Designing a nanobody against a bacterial four helix bundle protein

Target sequence: MKEESIIQKKSFAFAIEIYHLSKQLVAKKQFSIADQILRSGTSIGANVEEGHGGHSLKEFSLRISTAYKEAGETRYWLKLLMATGSLSEDQAGKLRTLSLEP

Starting nanobody, numbered sequentially along the chain: QVQLQESGGGLVQPGGSLRLSCTASESNIRINLMGWYRQISGKERELVARIVYLFGAPDYSDSVKGRFTITRDNTKNTVYLQMNSLKRGDTAVYYCNAHIDYRDNFYDIWGQGTQVTVSS

The two are predicted to dock like this:
């Protein structure tokens, strides 16, 4: 059985935290931003997985580039949630620890 | 015009160590992916080690796990490949590769290659 890479593990851990955040936003009836951040935040790991399924360096590089763009969008949503008081200090800390920082 | 400058390499005995370095020539770039591939004579290039900058996560081929370590220096757009416990099967030309964003354009860039020879 093939062992997961570090990038696969980190991107999946990040996706889990985004999922929990999205559910909290839904509970607060913030449906649109919940949907937006769930899509962008989980797309990071999805593209990592697609890159590992490919057989060429070019495919992997394209998937990582796409993951980077999704991370940028996700960072924007996180900044907005912090600025509007919709992101707790605990959640902010967990997401920073998982680090999407370029 | 971003270029990769490689250094390191050479001849070493089995069990020995070498350190490769690779630096991108421009300071105003965003590196998405940077690392090392190798080409054993007569074969296709294969992954050795790379860093996905998004997570700061290294990614290694199975053949080098535990023996090779890739690190980065973000202040100089440089990656290093520390190669320990070298084996004859590690003999190859090692190429630095970077995937970058520069001046709103997307580039996949290769170094010139550095010979590593493991022989007694």
């Amino acid at each position: 059985m093939k062992e997961e890479s570090i990038i696969q593990k980190k991107s999946f851990a990040f996706a889990i935290e985004i999922y929990h955040l999205s559910k909290q936003l839904v509970a607060k009836k913030q449906f649109s931003i919940a949907d937006q951040i769930l899509r962008s935040g989980t797309s990071i790991g999805a593209n990592v997985e697609e890159g590992h399924g490919g057989h060429s360096l070019k495919e992997f590089s394209l998937r990582i580039s796409t993951a980077y763009k999704e991370a940028g969008e996700t960072r924007y949503w996180l900044k907005l949630l912090m600025a509007t008081g919709s992101l707790s200090e605990d959640q902010a800390g967990k997401l920073r620890t998982l680090s999407l920082e370029p | 015009q971003v270029q990769l400058q490689e250094s390191g390499g050479g001849l070493v005995q089995p069990g020995g160590s070498l350190r490769l370095s690779c630096t991108a020539s421009e300071s105003n770039i965003r590196i998405n992916l940077m690392g090392w591939y190798r080409q054993i004579s007569g074969k296709e290039r294969e992954l050795v080690a790379r860093i996905v900058y998004l997570f700061g996560a290294p990614d290694y081929s199975d053949s080098v796990k535990g023996r090779f370590t890739i690190t980065r220096d973000n202040t100089k757009n440089t990656v290093y490949l520390q190669m320990n416990s070298l084996k004859r099967g590690d003999t190859a030309v090692y190429y630095c590769n970077a995937h970058i964003d520069y001046r709103d354009n997307f580039y996949d860039i290769w170094g010139q290659g550095t010979q590593v020879t493991v022989s007694s």

No binding was measured, and all structures and outcomes here were computed by a model.

The first candidate, p.Val52Trp in CDR2, was predicted to boost binding. Valine had rested against target Ile7 and Ile64. Tryptophan kept both and also reached target Phe60, so its broad ring probably covered more of this hydrophobic patch. Binder Asp101 also gained a hydrogen bond to target Ser65. This design became the template, the best so far and the basis for further substitutions.

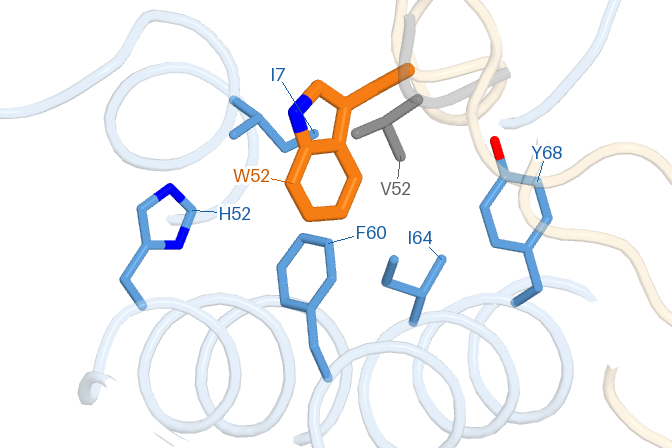
Binder p.Val52Trp near target Ile7, Phe60 and Ile64, with the old side chain gray, the new one orange and target residues blue. Here and below, any dashes link polar atoms that lie close in one sampled model; the description keeps to bonds found in a majority of the models.

Pairing p.Leu33Trp in CDR1 with p.Asp101Asn in CDR3 gave a predicted loss. Leucine had touched target Phe60 and Ile64, whereas tryptophan met only Phe60. Asn101 merely grazed target Ser65, and binder Phe55 lost its backbone hydrogen bond to target Lys10. Either substitution could have been responsible.

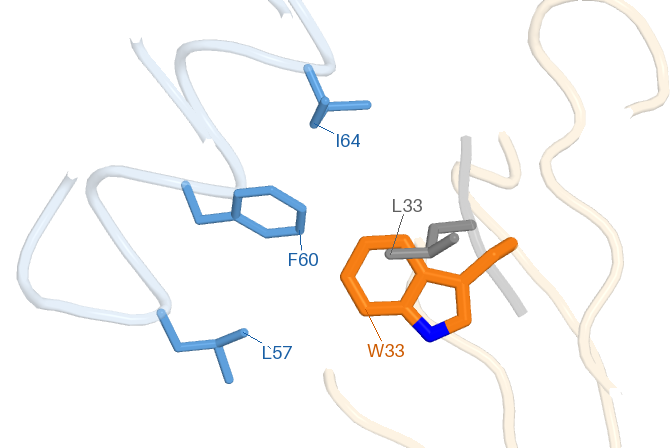
Binder p.Leu33Trp with target Leu57, Phe60 and Ile64.

The CDR2 substitution p.Leu54Trp was disfavored by the calculation. Leucine had lain against target Ile7, Ile44, Tyr68 and Leu100. Tryptophan kept Ile44 and Tyr68 and reached others, including Phe14 and Ala71, but binder His99 lost a hydrogen bond to target Ser61. The bulky ring may have gained its contacts at the expense of the surrounding fit.

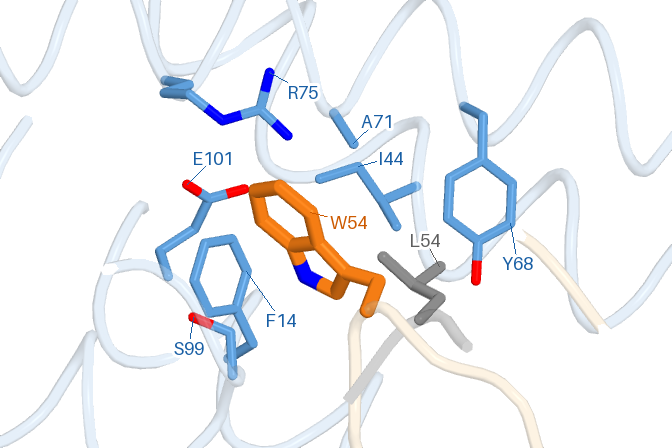
Binder p.Leu54Trp among target Phe14, Ile44, Tyr68 and Ala71.

In CDR1, p.Arg30Trp was predicted to diminish binding. Arginine had leaned on target Tyr68, while tryptophan touched Pro102 at the end of the target chain. A terminal residue may have offered the ring poor support.

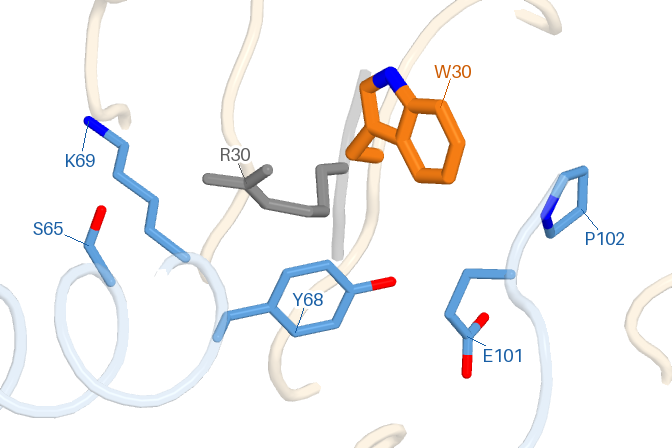
Binder p.Arg30Trp near target Tyr68 and Pro102.

On its own, p.Asp101Asn in CDR3 was predicted to be damaging. Both side chains hydrogen bonded to target Ser65, so the contacts did not explain the result. Asparagine is similar in shape but uncharged, which suggested that negative charge was useful near target Lys69.

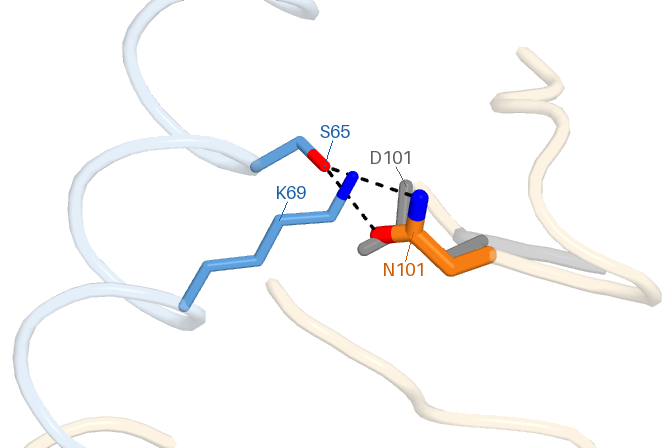
Binder p.Asp101Asn beside target Ser65 and Lys69.

The candidate with p.Leu54Glu in CDR2 was expected to be a much weaker binder. The model could not place it on the target with confidence. Leucine had occupied largely nonpolar surroundings, where a carboxylate would probably have shed its water with little compensation.

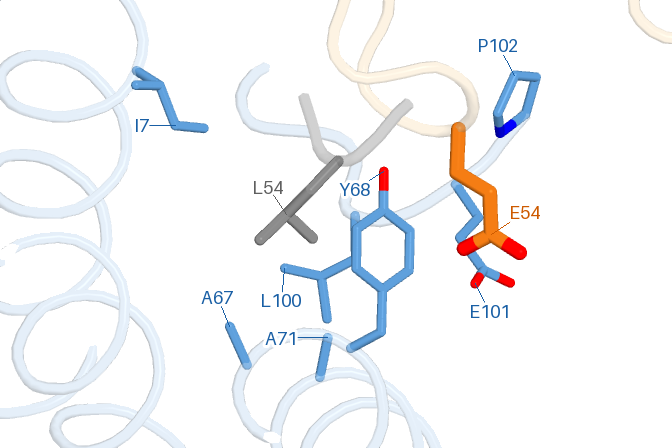
Binder p.Leu54Glu, overlaid on the template's pose, near target Ile7, Tyr68 and Leu100.

Together, p.Gly56Asn in CDR2 and p.Phe106Ile in CDR3 produced a predicted gain. Like glycine, Asn56 only brushed target Lys10, though it also came near Leu100 and Glu101. Isoleucine kept phenylalanine's contacts with target Leu62 and Ser65 and added Ser61. The branched side chain may have fitted this helix more closely, but the two effects could not be separated. Both substitutions entered the template.

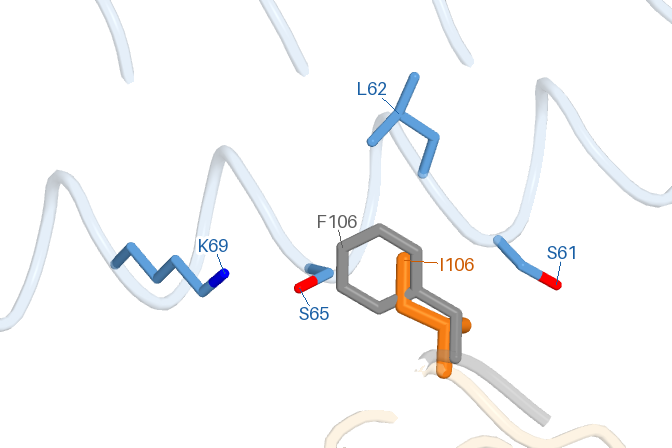
Binder p.Phe106Ile against target Ser61, Leu62 and Ser65.

With p.Arg30Asn in CDR1, predicted binding was about unchanged. Asparagine gave up arginine's contact with target Tyr68 and found no lasting partner, while binder Arg72 gained a hydrogen bond to the backbone of target Pro102. The Tyr68 contact therefore seemed dispensable or replaceable. The template kept arginine.

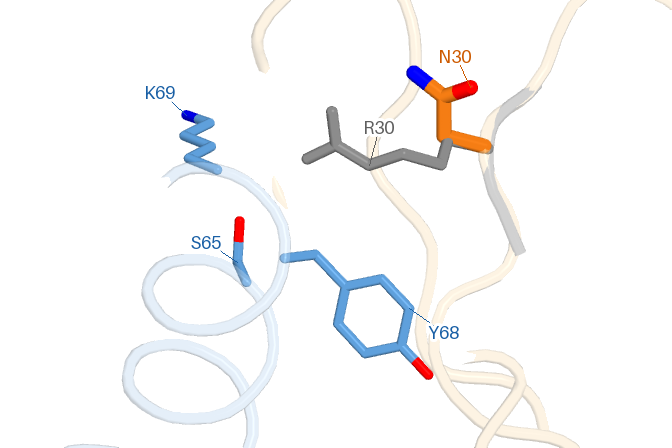
Binder p.Arg30Asn near target Ser65, Tyr68 and Lys69.

The calculation strongly disfavored p.Leu54Asn in CDR2. In this template, leucine sat against target Ala67 and Ala71. Asn54 instead touched target Tyr68 and Glu101 and made backbone hydrogen bonds with Ser99 and Leu100, while several contacts elsewhere disappeared. These bonds apparently could not replace hydrophobic packing, even with a side chain close to leucine in size.

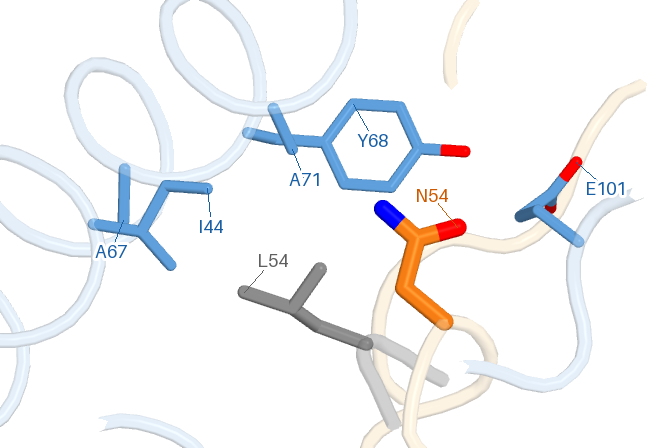
Binder p.Leu54Asn among target Ala67, Tyr68, Ala71 and Glu101.

The substitution p.Trp52Phe in CDR2 was predicted to be tolerated, with little change either way. Phenylalanine lost tryptophan's contact with target His52 but kept Ile7, Phe60 and Ile64, so a smaller aromatic ring seemed sufficient to span the patch. Binder Asp101 also formed a salt bridge with target Lys69. Tryptophan stayed in the template.

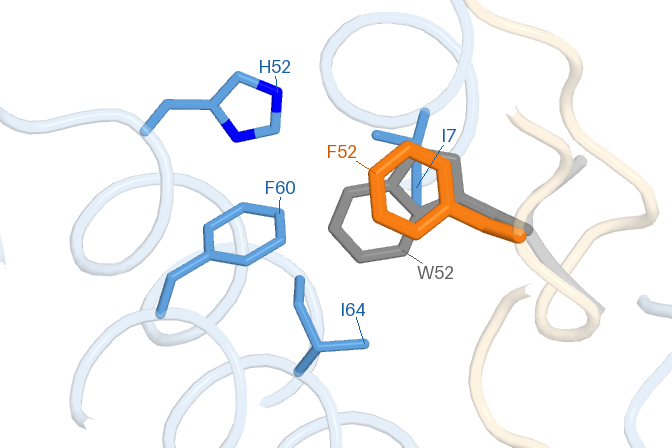
Binder p.Trp52Phe with target Ile7, His52, Phe60 and Ile64.

Combining p.Ala57Val in CDR2 with p.Asp101Glu in CDR3 was predicted to diminish binding. Valine added target Lys10 to alanine's contacts with Ile6 and Ile7, and glutamate preserved the hydrogen bond to target Ser65. However, binder Phe55 lost its backbone bond to target Lys10, and binder Pro58 left target Ile6. Valine may have crowded the loop, although the longer acid could also have contributed.

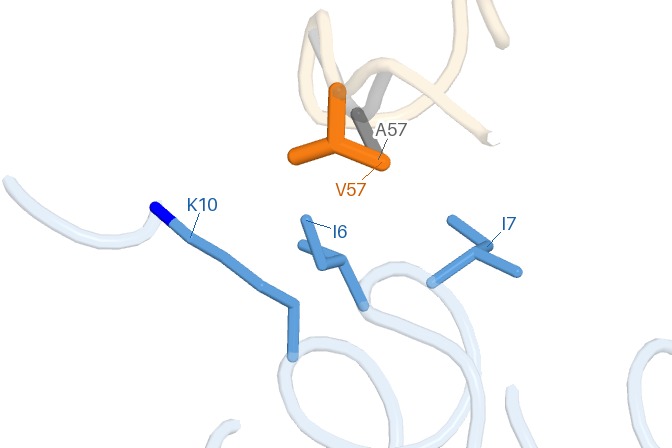
Binder p.Ala57Val beside target Ile6, Ile7 and Lys10.

The calculation was essentially indifferent to p.Asn56Gln in CDR2. Both amides made only glancing contacts, including with target Lys10 and Glu101, so the extra length probably had little to act on. The template retained asparagine.

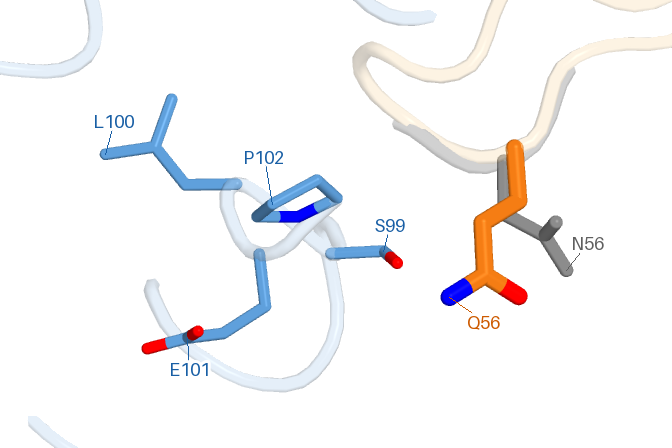
Binder p.Asn56Gln near target Leu100, Glu101 and Pro102.

Two CDR1 substitutions, p.Ile31Leu and p.Leu33Thr, together brought a predicted loss. Position 31 lost its faint contact with target Tyr68. At position 33, threonine kept target Ile64 but no longer reached Phe60. A shorter, more polar side chain may have covered these residues less well, though neither change was tested alone.

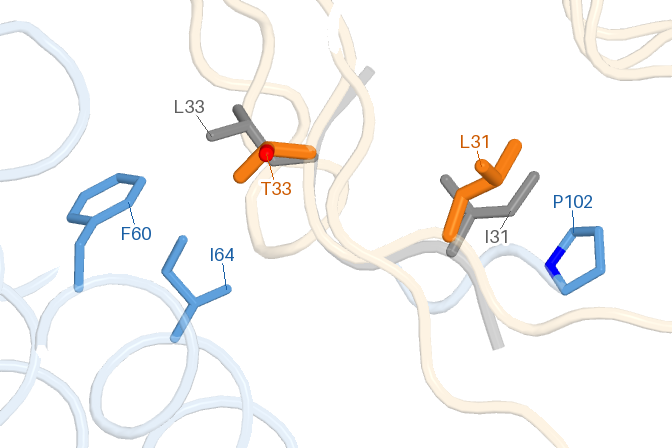
Binder p.Ile31Leu and p.Leu33Thr with target Phe60, Ile64 and Pro102.

Also in CDR1, p.Asn32Val was predicted to be advantageous. Asparagine had touched target Ile64 and Tyr68, whereas valine settled against Ser61, Ile64 and Ser65. Binder Trp52 gained target Leu57 and Ser61, while binder Leu33 lost its hold on target Phe60 and Ile64. A compact nonpolar group probably suited this helix face better than an amide. Valine joined the template.

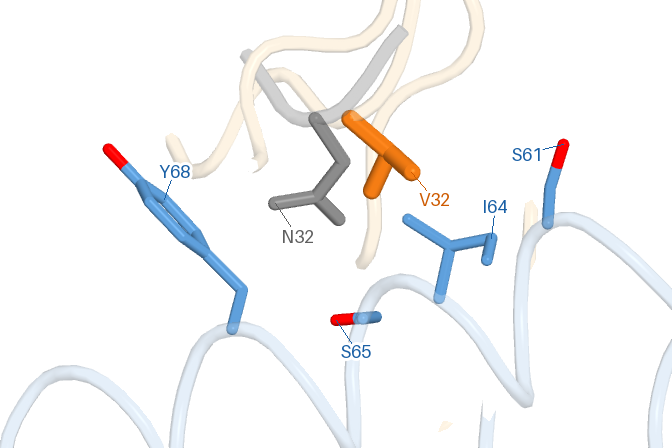
Binder p.Asn32Val against target Ser61, Ile64, Ser65 and Tyr68.

The CDR2 candidate p.Trp52Pro was expected to be a weaker binder. Tryptophan had spanned target Ile7, Leu57, Phe60, Ser61 and Ile64, of which proline kept only Ile7. Its small ring probably left the patch uncovered, and its constrained backbone may also have reshaped the loop.

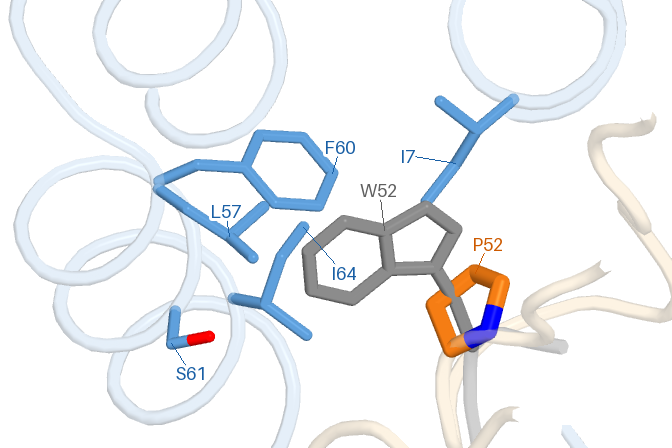
Binder p.Trp52Pro with target Ile7, Leu57, Phe60, Ser61 and Ile64.

For p.Phe55Gly in CDR2, the result was a large predicted loss. Phenylalanine had nestled among target Lys10, Ser11, Phe14, Ile44, Leu98 and Ser99, with a backbone hydrogen bond to Lys10. With glycine, no reliable binding arrangement emerged. Removing the ring probably took away a main anchor and loosened the loop.

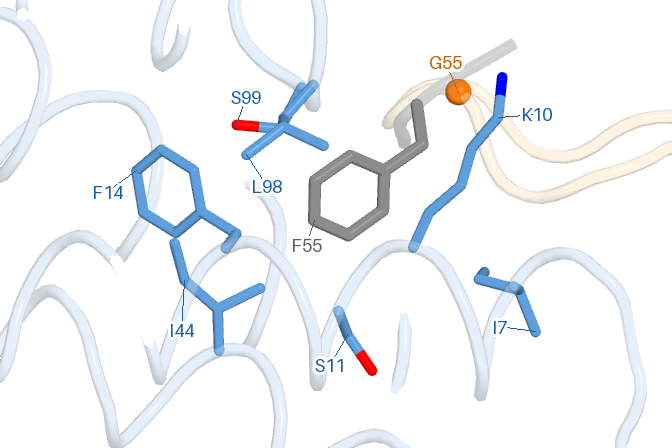
Binder p.Phe55Gly, overlaid on the template's pose, among target Lys10, Phe14, Ile44 and Leu98.

The adjacent CDR2 substitutions p.Tyr53Leu and p.Leu54Pro were jointly disfavored by the calculation. Position 53 lost its contact with target Tyr68. Leu54 had touched target Ile7, Ile44, Ile64, Ala67 and Tyr68, but proline kept only Tyr68. Binder Phe55 moved away from target Lys10 toward Ile64, Ala67 and Tyr68, suggesting that one or both changes had rearranged the loop.

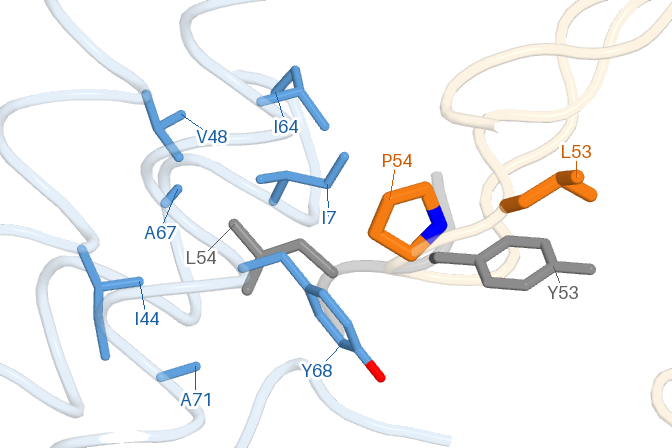
Binder p.Tyr53Leu and p.Leu54Pro near target Ile7, Ile44, Ile64 and Tyr68.

The pair p.Arg30Lys in CDR1 and p.Ile106Tyr in CDR3 left predicted binding much the same. Arginine had sat against the similarly charged target Lys69, while lysine only skimmed target Tyr68 and Leu100. Tyrosine exchanged isoleucine's contacts with target Lys58, Ser61 and Leu62 for Ser65 and Tyr68. The nanobody shifted on the target, and gains and losses may have balanced. Neither substitution was kept.

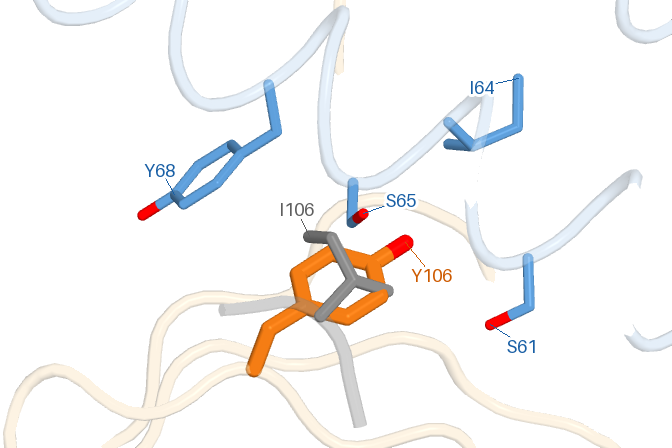
Binder p.Ile106Tyr, with the template overlaid on the new pose, near target Ser61, Ser65 and Tyr68.

The best design carried p.Asn32Val, p.Val52Trp, p.Gly56Asn and p.Phe106Ile. It was expected to be a much stronger binder than the starting nanobody, and its interface was modelled with confidence.

Final sequence: QVQLQESGGGLVQPGGSLRLSCTASESNIRIVLMGWYRQISGKERELVARIWYLFNAPDYSDSVKGRFTITRDNTKNTVYLQMNSLKRGDTAVYYCNAHIDYRDNIYDIWGQGTQVTVSS

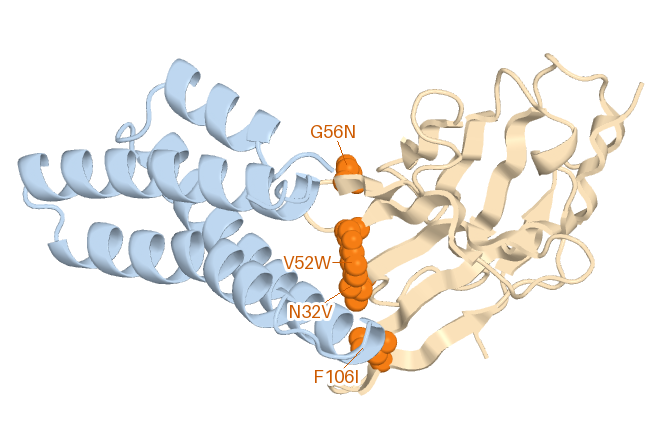
The whole final complex, with the target pale blue, the binder pale orange and side chains that differ from the start as orange spheres.

Overall, the predictions favored a hydrophobic CDR2 as the core of the interface. This meant an aromatic ring at binder position 52 over target Ile7, Phe60 and Ile64, leucine at 54 near target Ile44, Ala67 and Tyr68, and phenylalanine at 55 among target Lys10, Phe14 and Leu98. Along the target helix bearing Ser61 and Ser65, they favored valine at binder position 32 and aspartate at 101, which also paired with target Lys69. Isoleucine at 106 was favored in combination with Asn56, while position 56 accepted either amide and position 30 tolerated asparagine.

The predictions argued against polar, charged or oversized side chains at binder position 54, removing the ring at 55, proline at 52, tryptophan at 30 and neutralizing Asp101. Changes at 31, 33, 53 and 57 were disfavored only in pairs, so their individual requirements remained uncertain.